The target is a DUF4214 domain-containing protein from an unclassified Caulobacter.

Target sequence: MTAGDRFIQSAPLKARFRDAHERRAYQRALEVARRIVDDPSLLEKGRAFLDRFVKDDPRQRRGYALWIETLRLEPEQVVRLLIADDEQGAFLRETAPVFTTISPDMARQLTSRSA

Starting minibinder sequence: SEEEVKELIKEFKKEAKKFIKSGKKGDKKEFKKIKEIIIKLIELGEEYPNFIDEILALIRMFSNQLMKNKKLRKYLEEVDDLFDIGFYLYFDKN

Predicted complex (target, then binder):
Amino acid sequence: MTAGDRFIQSAPLKARFRDAHERRAYQRALEVARRIVDDPSLLEKGRAFLDRFVKDDPRQRRGYALWIETLRLEPEQVVRLLIADDEQGAFLRETAPVFTTISPDMARQLTSRSA
Amino acid sequence: SEEEVKELIKEFKKEAKKFIKSGKKGDKKEFKKIKEIIIKLIELGEEYPNFIDEILALIRMFSNQLMKNKKLRKYLEEVDDLFDIGFYLYFDKN
Repeated sequence: MTAGDRFIQSAPLKARFRDAHERRAYQRALEVARRIVDDPSLLEKGRAFLDRFVKDDPRQRRGYALWIETLRLEPEQVVRLLIADDEQGAFLRETAPVFTTISPDMARQLTSRSA
Repeated sequence: SEEEVKELIKEFKKEAKKFIKSGKKGDKKEFKKIKEIIIKLIELGEEYPNFIDEILALIRMFSNQLMKNKKLRKYLEEVDDLFDIGFYLYFDKN
């Protein structure tokens, strides 16, 4: 059992979802959080994405403003905010950088469920 | 070419914006056009990896806009499926 697994087991997780879209977004966020706890350097990928994607676009800067500030926090704080069952967590999940992976098996599993 | 990728990104942004603005009707034919663009973007992102971050970010933004409109939510699963496929391809190339 990894540190990321322990983090997920002990965290207060969102339990109710209005639809499959919300549930899938949360499941991706949980996997992202698990991986960040196991490898905090993944946050560097998120920062690199923001530098490339939002660099000179004021509209993108506003959309990613919360993430720009959130990525200044310690990794544990980042993941707690990302998986929180509140409006801030929902907004973070809506706008999350593409800075981490899901496994090939997980990706296939997610697409399989929606079929 | 990278120019093809840039042009297709512009087309996606235009079509997605138009679909969201007019999309209270939820026309399947118009969605199918966007779906085909998304698929092509994912394929080009595989060939030109330096674009896949932007491609995935744009697809997610579209997905979130669909989520906010009850009549468009019926397309969410298909877009989320495509996002997950692209997400997997990106990290296999890393």

All structures and outcomes described here are computed predictions, not laboratory measurements.

## Candidate 1

The starting binder receives R73->M and F87->V, both in helix 4. R73 has no stable target contact, while F87 rests against target T101 and I102. Predicted affinity falls, and the starting sequence remains the working design. The candidate cannot be placed reliably on the target. Valine may be too small to replace the aromatic ring, although the two mutations are not tested separately.

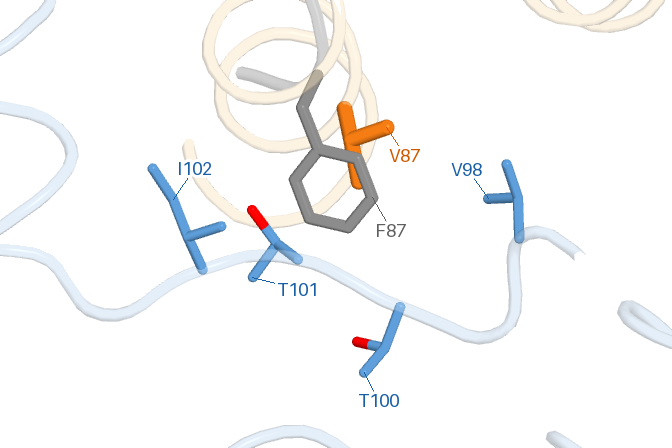
F87->V beside target V98, T100, T101 and I102, with the old side chain in gray, the new one in orange and target residues in blue. In every panel, a dashed line is a polar contact in that particular model; the description keeps to bonds found in a majority of the models.

## Candidate 2

K93->P replaces a lysine in the binder's C-terminal loop that makes no lasting contact. The candidate is predicted to bind more tightly and becomes the working design. Proline makes no lasting contact either, but the binder repositions: its R60 gains a hydrogen bond to the backbone of target E94, and its F87 meets target V32. The benefit is probably indirect, perhaps through a stiffer loop.

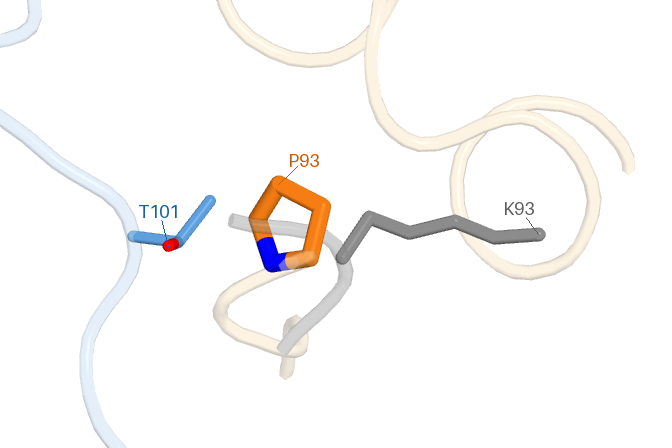
K93->P, shown with target T101.

## Candidate 3

R60->K changes a helix 3 arginine that hydrogen-bonds to the target backbone at E94 and A96 and lies against A96. The mutation is predicted to weaken binding and is dropped. Lysine bonds to the backbone of target R93 and A96, and binder K68 gains a salt bridge to target E94. These may not make up for the lost packing on target A96.

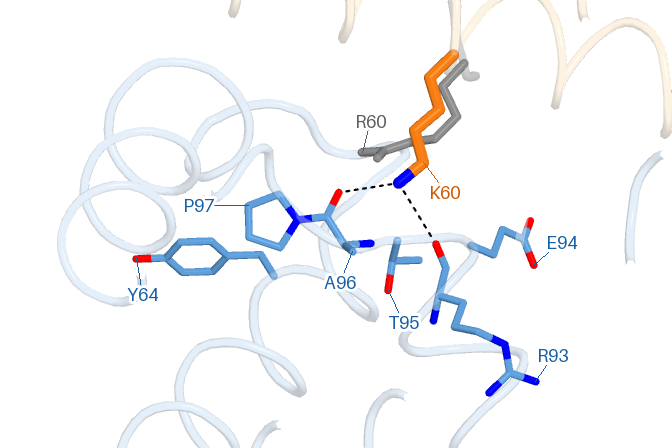
R60->K near target R93, E94 and A96.

## Candidate 4

R60->H revisits that backbone-binding arginine, together with K21->D in helix 1 and E46->F in helix 2, where neither original residue engages the target. Predicted affinity rises, and all three are kept. In a shifted pose, H60 lies against target E94, which also pairs with binder K68. F46 reaches target T111, while D21 stays out of contact. The added aromatic packing plausibly helps, but no single mutation can be credited.

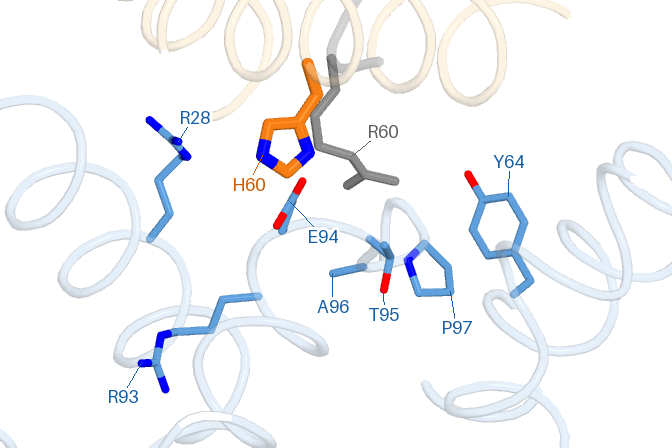
R60->H with target R28, E94 and A96.

## Candidate 5

L58->I, L76->M and F83->M alter hydrophobic residues in helices 3 and 4 that touch target F53, H21 and R28, respectively. The result is a large predicted loss, so the working design stands. No reliable complex emerges. Since all three replacements are still hydrophobic, side-chain shape may matter at one or more of these sites.

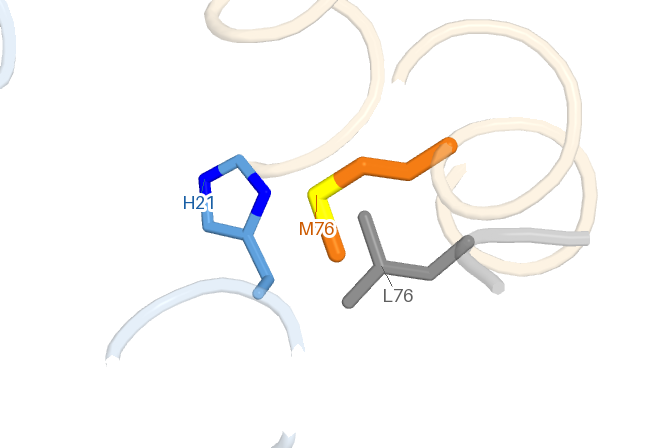
L76->M next to target H21.

## Candidate 6

P49->F and P93->F replace two prolines. P49, in helix 3, sits against target P104 and A107, and P93 grazes target I102. This candidate is predicted to bind more weakly and is set aside. The binder moves, and neither phenylalanine finds a steady partner. Proline's compact ring or restricted backbone may suit these sites better than added bulk.

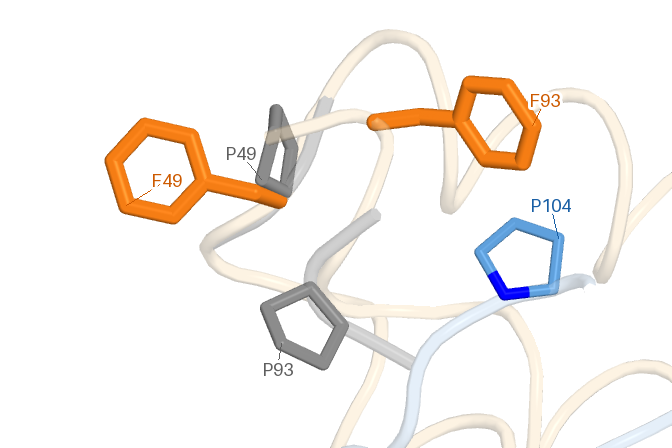
P49->F and P93->F with target P104, the old binder overlaid on the new pose.

## Candidate 7

This candidate combines D53->Q and S63->H in helix 3 with F83->W. D53 contacts target F49 and forms a salt bridge with R52, S63 brushes target H21, and F83 leans on target R28. Predicted affinity falls sharply, and nothing is retained. The binding mode is uncertain, so lost charge pairing and crowding by larger rings are only possible explanations.

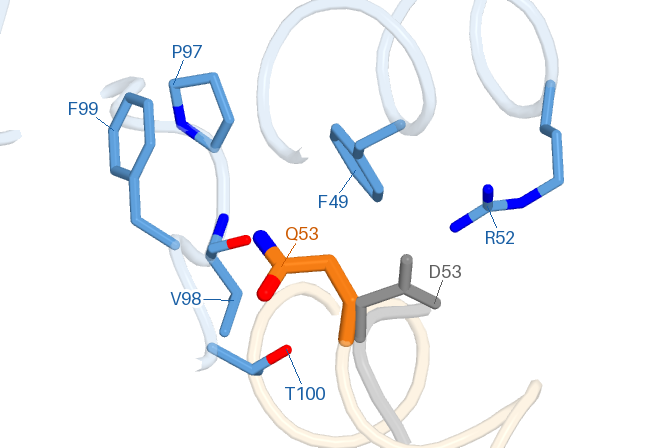
D53->Q near target F49, R52 and V98, overlaid on the earlier pose.

## Candidate 8

Helix 3 receives E54->M, N64->M and M67->Q. E54 touches target F53, N64 hydrogen-bonds to target H21 and the E94 backbone, and M67 touches target D19 and H21. The set is predicted to weaken binding and is discarded. M54 keeps its neighbor, M64 packs without hydrogen bonds, and Q67 retains only target H21. The salt bridge from binder K68 to target E94 also disappears. The lost polar interactions may outweigh new packing by binder D80 and F91.

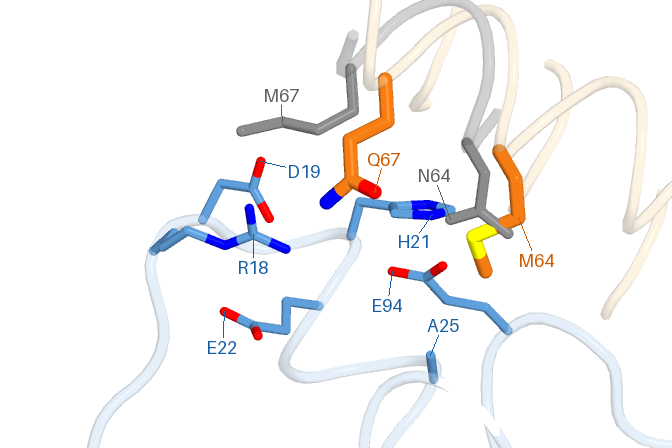
N64->M and M67->Q with target D19, H21 and E94.

## Candidate 9

F91->I changes a helix 4 residue that contacts target V32, R35, F99 and T101. It brings a predicted gain and joins the working design. I91 lies against target E31 and R35, and its backbone hydrogen-bonds to R35, while binder Y90 picks up target V98. The smaller side chain may let the end of the helix settle more favorably.

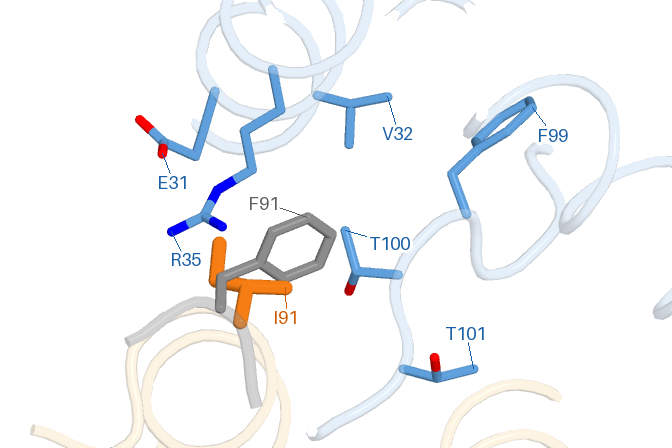
F91->I among target E31, V32, R35, F99 and T101.

## Candidate 10

L76->V and D84->Y both lie in helix 4, where L76 touches target H21 and D84 forms salt bridges with target R24 and R28. The candidate is predicted to bind far more weakly and is rejected. It has no dependable pose. Removing an acid from two arginines is a likely cause, though shortening L76 may contribute.

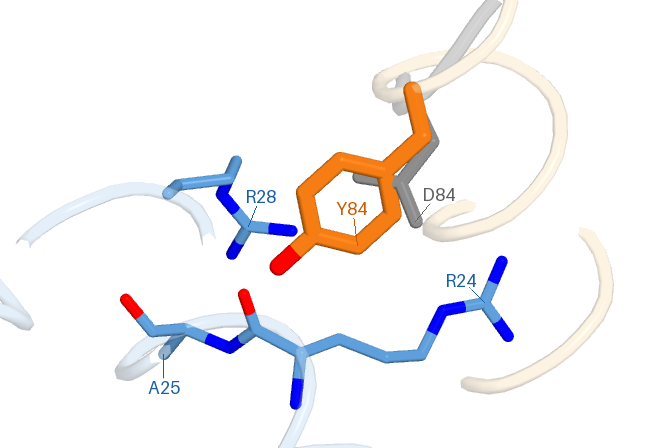
D84->Y with target R24, A25 and R28, overlaid on the earlier pose.

## Candidate 11

D53->V is paired with F83->W. D53 lies against target F49 and V98 and pairs with R52, while F83 contacts target R28. A large predicted loss follows, and the working design is unchanged. No convincing complex is modelled. Valine cannot form the salt bridge and is less favorable in helices than many residues, and tryptophan may be too bulky here.

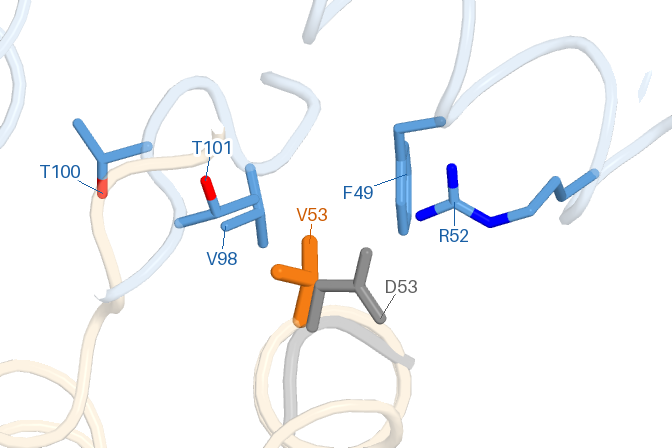
D53->V near target F49, R52 and V98, overlaid on the earlier pose.

## Candidate 12

Helix 3 takes N50->D, D53->I and N64->V. N50 has no consistent partner, D53 pairs with target R52, and N64 hydrogen-bonds to target H21 and the E94 backbone. Together they are predicted to weaken binding greatly, and none is kept. The binder's placement is unresolved, but the two branched hydrocarbon side chains cannot supply those polar bonds, which may explain the loss.

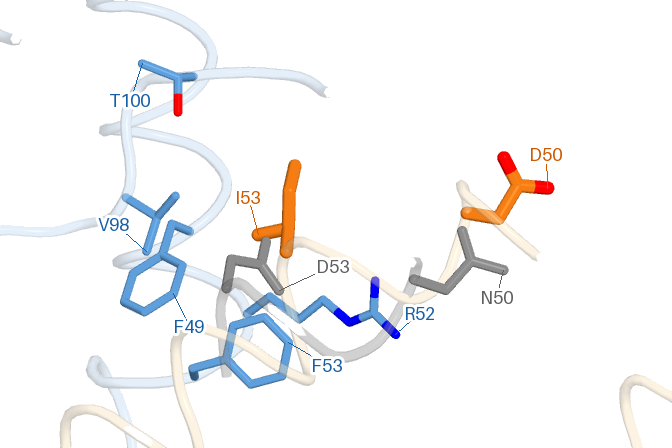
D53->I and N50->D with target F49, R52 and F53.

## Candidate 13

The mutations are L56->R in helix 3 and D80->Y and D81->E in helix 4. L56 lightly contacts target V98, D80 hydrogen-bonds to target H21 and R24, and D81 forms a salt bridge with that same arginine. Predicted affinity falls steeply, and the candidate is dropped. Without a trustworthy pose the cause is unclear, though larger side chains could disrupt the polar network around target H21 and R24.

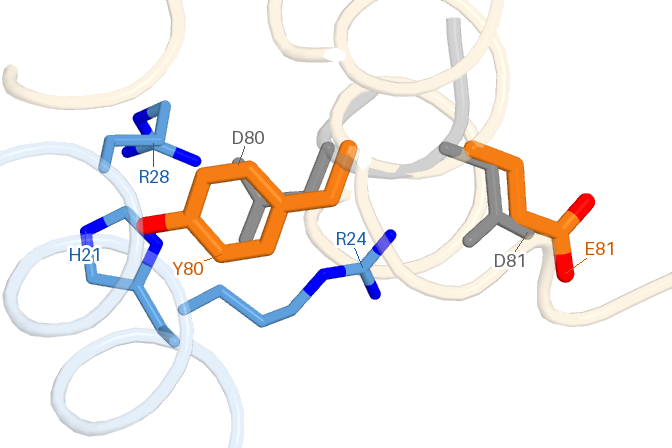
D80->Y and D81->E with target H21, R24 and R28, overlaid on the earlier pose.

## Candidate 14

D53->Q returns alongside F87->I and Y88->F in helix 4. D53 pairs with target R52, F87 touches target R28 and V32, and Y88 contacts target R28 and hydrogen-bonds to its backbone. The candidate is predicted to bind much more weakly and is not adopted. In an altered pose, Q53 bonds to the backbone of target V98 but has no salt bridge. I87 moves to target T101 and I102, and F88 to target P104 and A107. Binder I91 loses its bond to target R35. New contacts, including a salt bridge from binder D92 to target K45, apparently do not compensate.

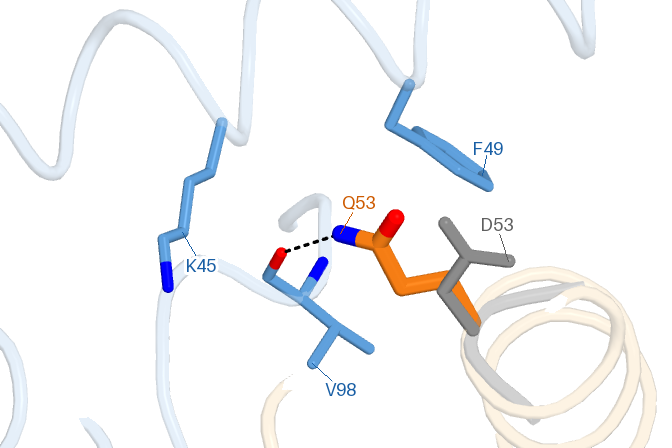
D53->Q with target K45, F49 and V98, the old binder overlaid on the new pose.

## Candidate 15

F83->A removes a ring that rests on target R28, and D92->L replaces a loop residue that just reaches target R35. The pair is predicted to strengthen binding and enters the working design. A83 only grazes target R28, which binder H60 now contacts in place of target E94. L92 lies against target E31 and makes a backbone hydrogen bond to R35. Binder I52 gains target T101 and binder S63 bonds to target H21, while binder M61 and Y88 lose some packing. Both the room around target R28 and the new loop contacts may contribute.

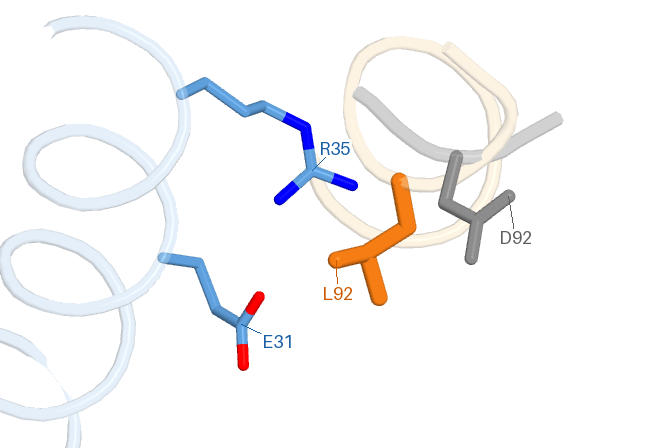
D92->L beside target E31 and R35.

## Candidate 16

D53->E, H60->R and E77->Q are made together. D53 contacts target F49, V98 and R52, H60 rests on target R28, and E77 in helix 4 skims target R24. The predicted loss is large, and the mutations are discarded. E53 keeps the packing and salt bridge, Q77 remains peripheral, and R60 bonds to the backbone of target A96. Binder K68, P93 and N94 lose contacts with target R59, L110 and T100, respectively. The longer side chains may disturb the fit, but the contacts do not clearly explain so large an effect.

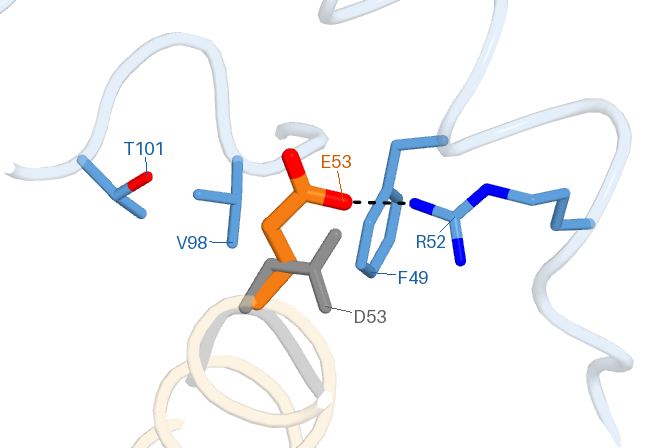
D53->E with target F49, R52, V98 and T101.

## Final design

Candidate 15 is the best design overall and is predicted to bind far more tightly than the start. It carries K21->D, E46->F, R60->H, F83->A, F91->I, D92->L and K93->P.

Final sequence: SEEEVKELIKEFKKEAKKFIDSGKKGDKKEFKKIKEIIIKLIELGFEYPNFIDEILALIHMFSNQLMKNKKLRKYLEEVDDLADIGFYLYILPN

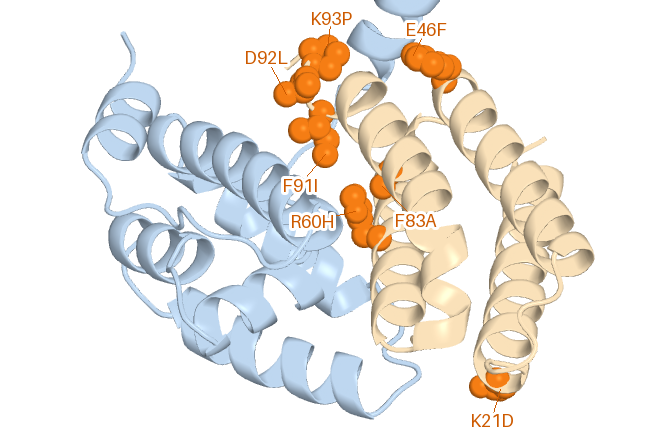
The final complex, with the target in pale blue, the binder in pale orange and side chains that differ from the start as orange spheres.

## What the target favors

The predictions favor short acidic side chains facing the target's arginines: binder D53 at R52, binder D81 at R24, and binder D84 at R24 and R28. Target H21 takes hydrogen bonds from binder S63, N64 and D80, with hydrophobic support from binder M67 and L76. Target E94 engages binder N64 and K68.

Nonpolar contacts surround these polar anchors. Binder A57 and L58 cover target F53, binder F46 and P49 meet the target helix spanning P104 to T111, and the aromatic binder F87 lies against target R28, E31 and V32. At the binder's C-terminal end, the predictions favor isoleucine at 91 and proline at 93, each supported by a single mutation. Binder F46, H60, A83 and L92 are favored only as parts of combinations.

The predictions argue against replacing binder D53, even with glutamate, removing hydrogen-bonding or acidic groups at 64, 80 and 84, placing tryptophan at 83, shrinking F87, or exchanging the prolines at 49 and 93 for phenylalanine. Each of these cautions rests on mutations made in groups, whereas lysine in place of arginine at 60 is predicted to weaken binding on its own.